Target: an archaeal cupin domain-containing protein, with the sequence MSVRIRKLAEEPGEQVTEEGFSGVNNVWVVQKRDEMGPFSSRIFRIEPGGHTDLHSHDREHIAVVIRGTCRVEGNGAVEDVREGSIIAVGKGVNHRFTNTGQKRIALLIMNFFQAPSE

Starting nanobody (residues numbered sequentially, not by an antibody scheme): QVQLVESGGGLVQAGGSLRLSCAASGNIDNVITVGWYRQTPGSQRELVATIPGESIDYAGNTNYVDSVKGRFTISGDNAKNTVYLQMSSLKPEDTAVYYCNLLLPDPSAKGAYDYWGQGTQVTVSS

Computed backbone of the complex, before any changes:
């Protein structure tokens, strides 16, 4: 096991082109194929006025606002949350993140899949 | 510049129905989210319902506060630049000023901006 260091500022990421997304870049932090268990993690970089889709998933995830302020919509709520906020989203809960500000924001997304019997 | 005008409020007995309309002027082609909010004196505006801009014509992916689920329906008509809130089975606790809201990208300031109507009063008597 080694220490591996990547600098987010040097990651080009990839444009998210799926329906319902606008102005979103994705940087994979951990992919499922990285053999770290039933877990993946990505960083969304969202341009001003950009947003993720409004959709639910059959997985739990946690989002952390690592830079900026975003609007969280879903499950009967709409809230503006700032840097350092932790957002837990349960299975099947519709949600969307929107950058309502003037500067690019970043969200760390941690996805937890159903663990197989190991 | 976008302007929003609500209509359809008024006095109604408990159990009754009202349909609120919100007419938008200006360019709303890129609307991110459409919503209805309500407010009583001394309180913050509270969410009633939202719908994504891309789903307005087919009422997909709607988002309601629990207290109105099954009683209120948000919808819209992009061709008419109009958003609706159908309210049924009204209760005295639904009494409030209702506001139409649009979240739009702001090409000048690079971001998104909330546009609000002036509000329409809904009063539900017991």

All structures and binding outcomes here were computed, not measured.

## Mutant 1

The swap Gly111→Lys replaced a CDR3 glycine that only grazed the target's Pro48, Gly49, Thr100 and Gly101. Against the starting design, the first incumbent, the mutant was predicted to bind more weakly and was dropped. It had no reliable pose. A long side chain may have been hard to accommodate as the loop then lay.

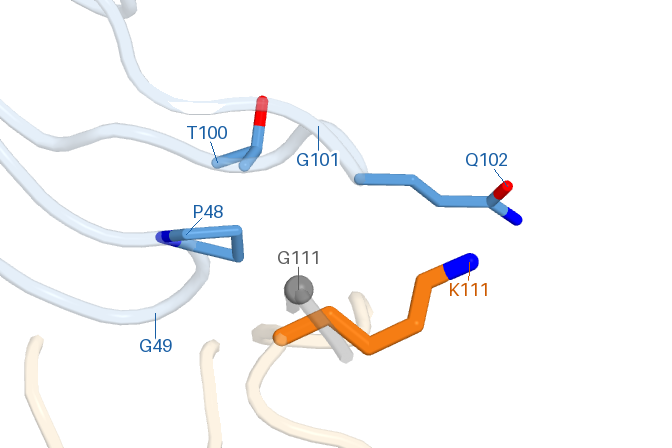
Gly111→Lys near the target's Pro48, Gly49 and Thr100 to Gln102, with the old side chain gray, the new one orange and target residues blue. Here and below, any dashes link polar atoms that lie close in one sampled model; the text counts only contacts that most of the models share.

## Mutant 2

Glu54→Gln altered a CDR2 residue that formed a salt bridge with the target's Arg96. Predicted engagement with the target faded, and the incumbent stayed. No convincing complex emerged. Glutamine keeps glutamate's size but loses its charge, so the ion pair probably mattered at this stage.

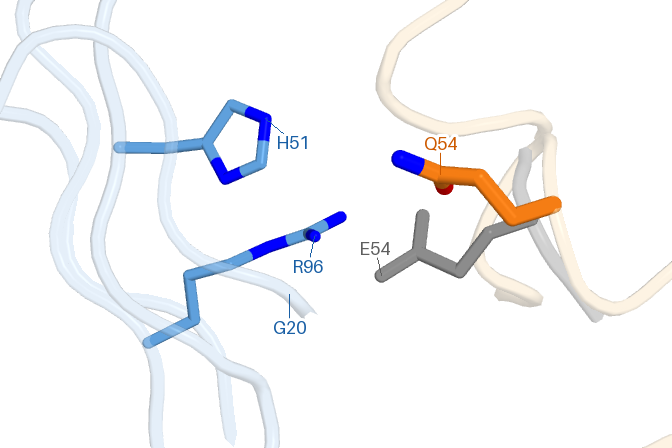
Glu54→Gln overlaid on the earlier pose, with the target's Gly20, His51 and Arg96.

## Mutant 3

Leu103→Lys + Ala109→Val + Gly111→Lys + Asp114→Asn all fell in CDR3. Leu103 had rested against the target's Thr100, and Asp114 had paired with its Arg71. Ala109 had brushed the target's Gln102, and Gly111 its Pro48, Gly49, Thr100 and Gly101.

Computationally, this mutant bound unfavorably compared with the incumbent and was discarded. Its placement was uncertain. Losing a salt bridge while adding positive charge near an arginine could have hurt, but the swaps could not be judged separately.

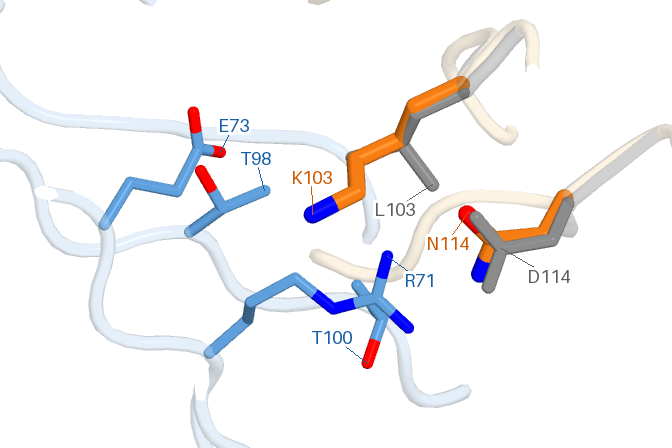
Leu103→Lys + Asp114→Asn overlaid on the earlier pose, with the target's Arg71, Glu73, Thr98 and Thr100.

## Mutant 4

Ala112→Asn changed a CDR3 residue that lay against the target's Thr100 and shared a backbone hydrogen bond with it. The mutant was predicted to be a weaker binder than the incumbent, so alanine stayed. No dependable pose was found. Paired backbones sit close together, perhaps too close for a larger, polar side chain.

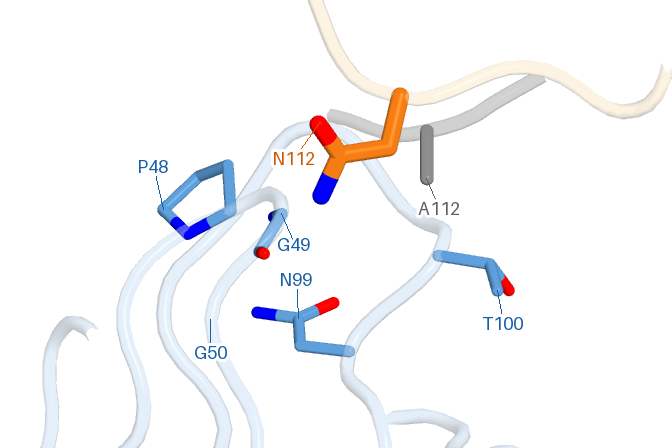
Ala112→Asn overlaid on the earlier pose, with the target's Pro48 to Gly50, Asn99 and Thr100.

## Mutant 5

Leu103→Tyr put an aromatic ring where the binder's leucine had met the target's Thr100. Modelled engagement fell below the incumbent's, and the swap was not kept. The mutant could not be placed with confidence. Leucine probably suited the threonine's methyl group better than a longer, rigid side chain with a polar tip.

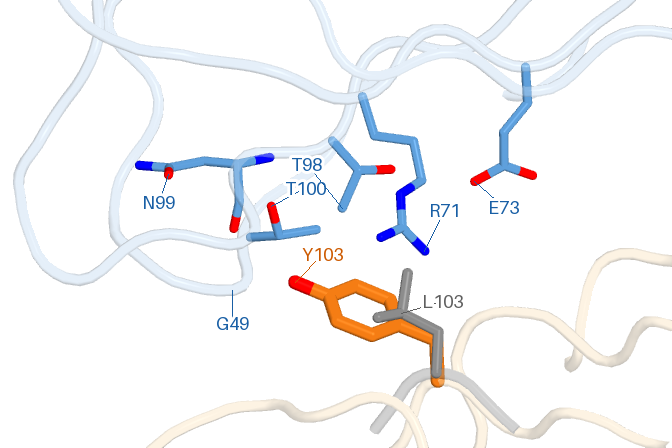
Leu103→Tyr overlaid on the earlier pose, with the target's Arg71, Glu73, Thr98 and Thr100.

## Mutant 6

Pro105→Phe replaced a CDR3 proline that had no lasting contact with the target. Computationally, the mutant bound favorably and became the incumbent.

Phe105 settled against the target's Pro48 and Gly49. Proline's ring and glycine's exposed backbone offer a good surface for an aromatic face, which likely explained the gain. The binder's Ile32 also shifted from the target's His51 to Gly49, its Pro52 reached the target's Arg96, and its Thr33 stopped packing against the target's Glu73.

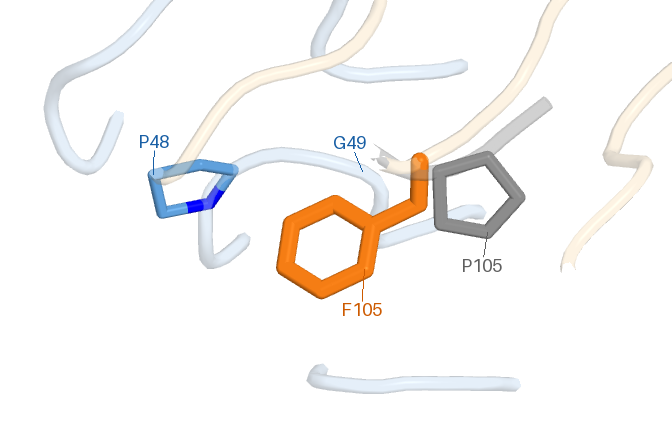
Pro105→Phe with the target's Pro48 and Gly49.

## Mutant 7

Ile32→Phe enlarged a CDR1 residue that nestled against the target's Gly49 and Thr98 and made a backbone hydrogen bond to its Arg96. Set against the incumbent, the mutant was predicted to bind far more weakly and was rejected. It lacked a trustworthy pose. Both side chains are hydrophobic, so the ring's size or shape was the likely problem.

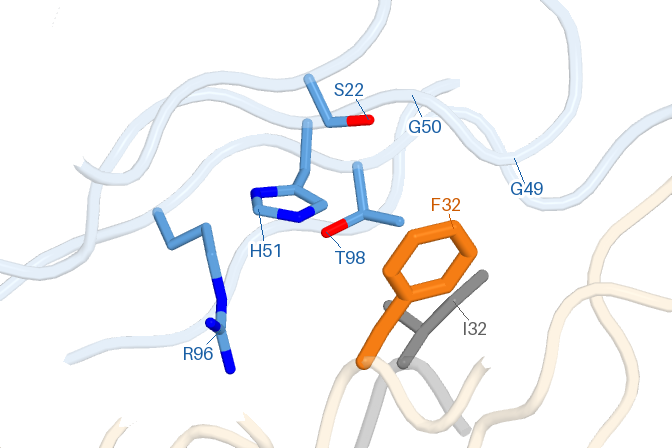
Ile32→Phe with the target's Gly49, His51, Arg96 and Thr98.

## Mutant 8

Asn30→Thr exchanged one small polar residue for another in CDR1, where the asparagine made no consistent target contact. Predicted engagement remained about steady, and the incumbent kept its asparagine. Threonine found no stable partner either, suggesting that the position lay outside the interface.

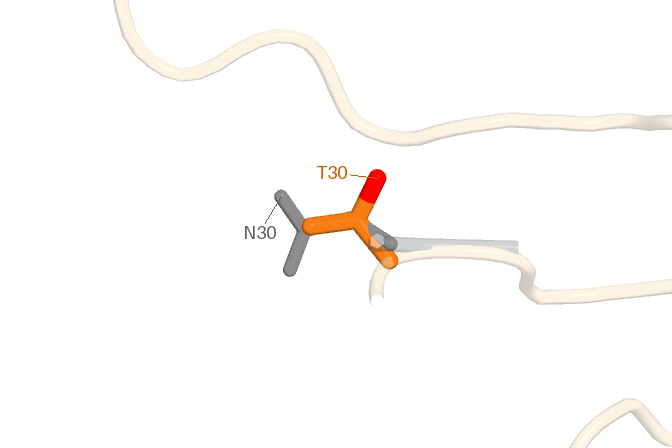
Asn30→Thr, with no target residue close enough to be drawn.

## Mutant 9

Thr50→Ser + Pro52→Ala + Leu103→Lys + Asp114→Tyr spanned CDR2 and CDR3. Thr50 had skimmed the target's Glu73 and Val78, and Pro52 had leaned on its Leu54 and Arg96. Leu103 had contacted the target's Thr100, while Asp114 had formed the salt bridge to its Arg71.

Computationally, the mutant bound much less favorably than the incumbent and was set aside. No clear binding mode appeared. Nonpolar packing and an ion pair were probably lost together, though no single swap could be blamed.

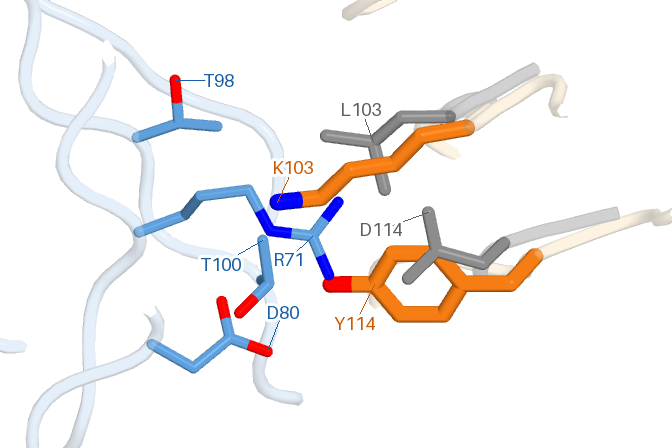
Leu103→Lys + Asp114→Tyr overlaid on the earlier pose, with the target's Arg71, Asp80, Thr98 and Thr100.

## Mutant 10

Gly111→Lys was tried again, now in the binder carrying Phe105, where the glycine lightly touched the target's Gly101 and Gln102. The mutant was predicted to bind far more tightly and took over as incumbent.

Lys111 lay along the target's Gln102, with no salt bridge. In the binder's framework, Glu46 reached the target's Gly76, Leu47 traded the target's Val78 for Glu73, and Asn63 gained a hydrogen bond to the backbone of the target's Gly74. The backgrounds of this mutant and mutant 1 differed only at position 105, so Pro105→Phe had probably repositioned the loop enough for lysine to fit.

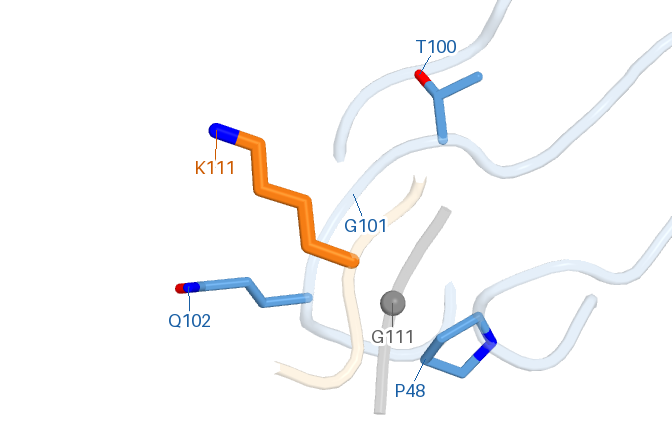
Gly111→Lys with the target's Pro48, Thr100, Gly101 and Gln102.

## Mutant 11

Thr33→Ser + Val34→Ala + Ser55→Tyr + Pro107→Lys touched all three CDRs. Thr33 had only brushed the target's Glu73, and the other three had no regular target contact. Predicted engagement intensified, and all four swaps passed into the new incumbent.

Tyr55 hydrogen-bonded to the target's Asp53, which was plausibly beyond serine's reach. Ser33 grazed the target's Arg96, while Ala34 and Lys107 found no steady partner. The binder's Ile32 recovered its backbone bond to the target's Arg96, its Pro52 regained the target's Leu54, and its Leu47 returned from the target's Glu73 to Val78. The binder's Glu46 and Leu47 each lost a contact with the target's Gly76. Tyr55 was the most visible addition, but this mutant alone could not assign the credit.

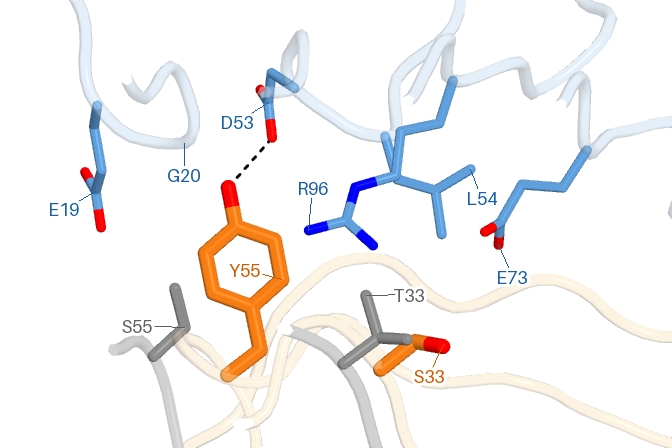
Ser55→Tyr + Thr33→Ser with the target's Glu19, Asp53, Leu54, Glu73 and Arg96.

## Mutant 12

Thr50→His changed a CDR2 residue that by now hydrogen-bonded to the target's Glu73. In the calculations, the mutant bound much less favorably than the incumbent, so threonine stayed.

His50 kept that bond and added packing against the same glutamate. However, the binder's Leu47 lost the target's Val78, its Asn63 lost a bond to the backbone of the target's Gly76, and its Glu54 came near the like-charged Asp53 of the target. The larger ring apparently displaced the surrounding interface.

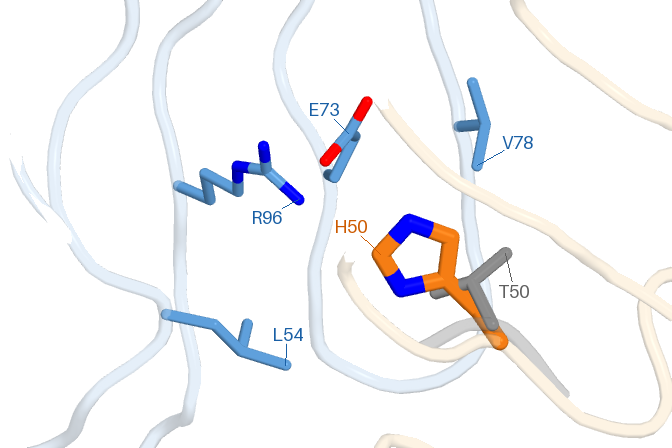
Thr50→His with the target's Leu54, Glu73, Val78 and Arg96.

## Mutant 13

Tyr55→Gly removed the binder side chain that hydrogen-bonded to the target's Asp53. Relative to the incumbent, predicted binding was far weaker, and the swap was dropped.

Glycine made no lasting contact. The binder's Ile32, Pro52 and Thr62 lost links to the target's Arg96, Leu54 and Asn94, respectively. New contacts from the binder's Tyr37, Leu47 and Thr50 did not compensate. The tyrosine seemed to anchor CDR2, although glycine's flexibility may also have loosened the loop.

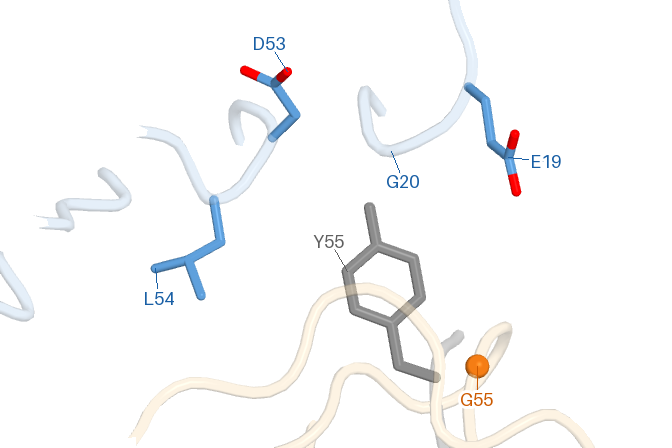
Tyr55→Gly with the target's Glu19, Gly20, Asp53 and Leu54.

## Mutant 14

Tyr58→Phe deleted the hydroxyl of a CDR2 tyrosine that hydrogen-bonded to the target's Glu19. Modelled engagement faded sharply, leaving the incumbent in place.

Phe58 had no steady contact. The binder's Tyr55 also lost the target's Asp53, and its Ile32 and Pro52 lost the same links as in mutant 13, despite new framework contacts at Tyr37 and Leu47. Since the ring was retained, the hydroxyl's bond to the carboxylate probably helped position the whole loop.

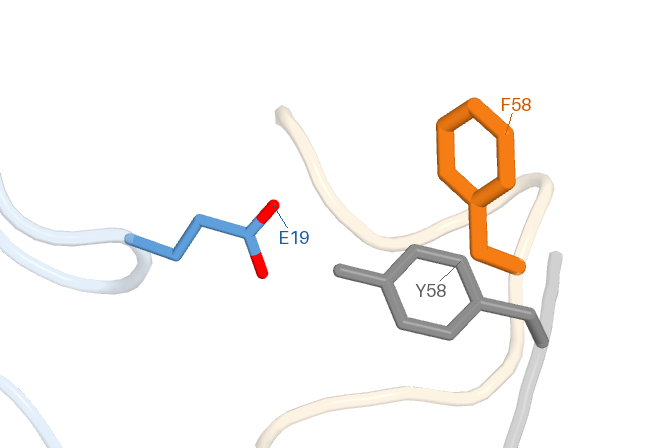
Tyr58→Phe with the target's Glu19.

## Mutant 15

Ala112→Ser added a hydroxyl to the binder alanine that still pressed against the target's Thr100 and paired with its backbone. Computationally, the mutant bound far less favorably than the incumbent and was not retained. No credible pose was obtained. Together with the asparagine result, this suggested a snug site with little tolerance for extra bulk or polarity.

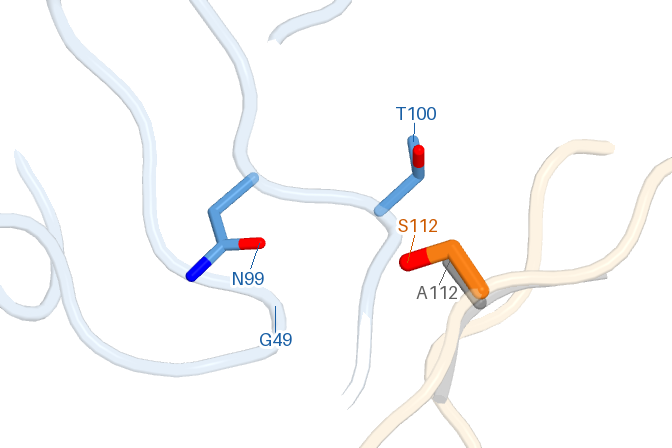
Ala112→Ser overlaid on the earlier pose, with the target's Gly49, Asn99 and Thr100.

## Mutant 16

Ile32→His + Thr50→Lys + Glu54→Val + Tyr55→His altered CDR1 and CDR2. Ile32 had contacted the target's Gly49, Thr98 and Arg96, while Thr50 and Tyr55 had hydrogen-bonded to its Glu73 and Asp53, respectively. The binder's Glu54, no longer in a salt bridge, only skimmed the target's Gly20, Ser22 and His51.

The mutant was predicted to bind far more weakly than the incumbent and was discarded. Its pose was unresolved. Three of these positions had already proved sensitive to single swaps in this region's established contacts, but the individual effects here were inseparable.

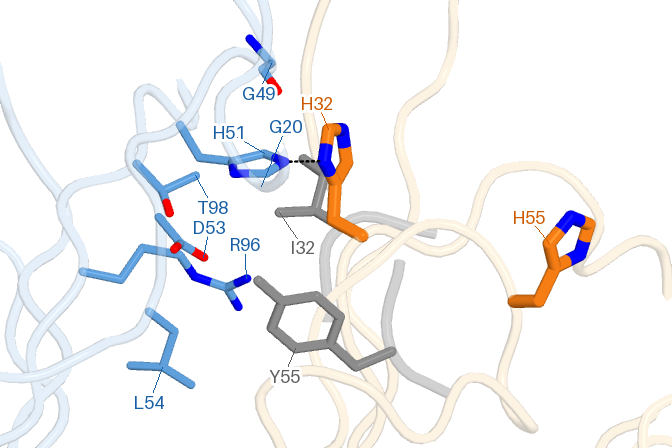
Ile32→His + Tyr55→His with the target's Gly49, Asp53, Leu54, Arg96 and Thr98.

## Mutant 17

Tyr55→Glu put an acid in place of the binder's hydrogen-bond partner for the target's Asp53. Predicted engagement dropped steeply, and the incumbent stood.

Glu55 sat near the target's Glu19, like charge against like. The binder's Pro52, Thr62 and Asn63 lost contacts with the target's Leu54, Asn94 and Gly74, respectively, while its Val65 gained the target's Gly76. Repulsion probably contributed, but uncharged glycine had also fared badly, so losing the tyrosine may have been enough.

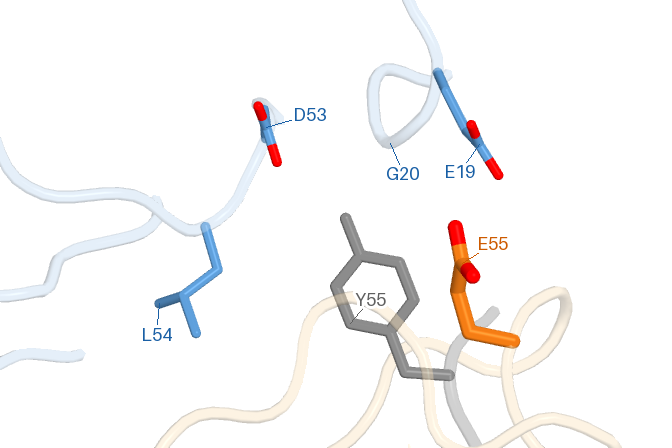
Tyr55→Glu with the target's Glu19, Gly20, Asp53 and Leu54.

## Mutant 18

Phe105→Tyr added a hydroxyl to the binder ring lying on the target's Pro48 and Gly49. Computationally, the mutant bound unfavorably compared with the incumbent, and phenylalanine was kept. Tyr105 touched the same residues, so the contacts did not explain the decline. The hydroxyl may have shed water without finding a partner.

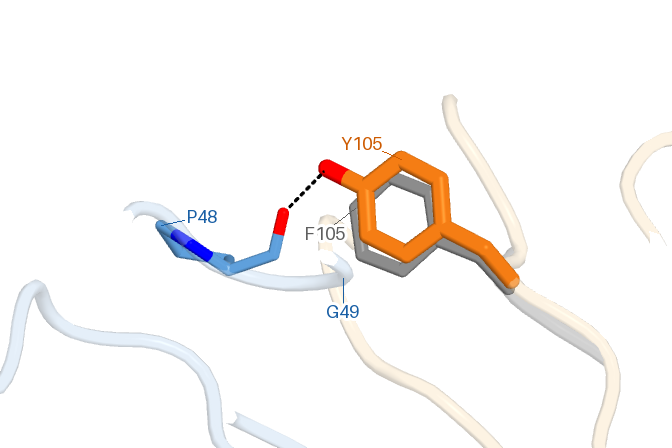
Phe105→Tyr with the target's Pro48 and Gly49.

## The resulting design

The best design overall was mutant 11, carrying Thr33→Ser + Val34→Ala + Ser55→Tyr + Pro105→Phe + Pro107→Lys + Gly111→Lys. It was predicted to bind far better than the starting nanobody, with moderate confidence in the modelled interface.

Its sequence: QVQLVESGGGLVQAGGSLRLSCAASGNIDNVISAGWYRQTPGSQRELVATIPGEYIDYAGNTNYVDSVKGRFTISGDNAKNTVYLQMSSLKPEDTAVYYCNLLLFDKSAKKAYDYWGQGTQVTVSS

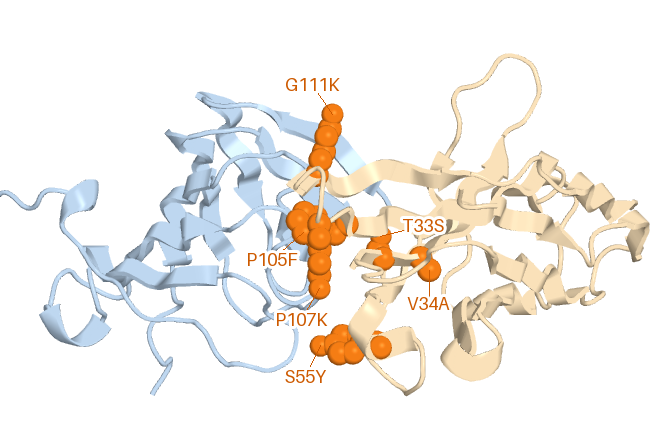
The whole final complex, with the target pale blue, the binder pale orange and side chains that differ from the start as orange spheres.

## What the predictions favored

In CDR3, the predictions favored a plain aromatic ring, Phe105, on the target's Pro48 and Gly49. Compact nonpolar residues, Leu103 and Ala112, suited the target's Thr100. Lys111 along the target's Gln102 helped only once Phe105 was present. Asp114 kept its salt bridge to the target's Arg71, though it was never tested alone.

In CDR2, they favored neutral hydroxyl donors facing the target's acids: Tyr55 to Asp53, Tyr58 to Glu19, and the small Thr50 to Glu73. The binder's Pro52 packed against the target's Leu54 and Arg96. Its Glu54 appeared to need its charge early on, but later lost its salt bridge. In CDR1, aliphatic Ile32 suited the target's Gly49 and Thr98. Framework residues Leu47 and Asn61 to Asn63, never varied, completed the interface around the target's Leu54, Gly74 to Val78 and Asn94.

The predictions argued against rings larger than the original side chain at binder positions 32, 50 and 103, against added bulk or polarity at 112, and against a hydroxyl at 105. They also disfavored removing either CDR2 tyrosine's hydrogen bond or placing an acid beside the target's Glu19 and Asp53.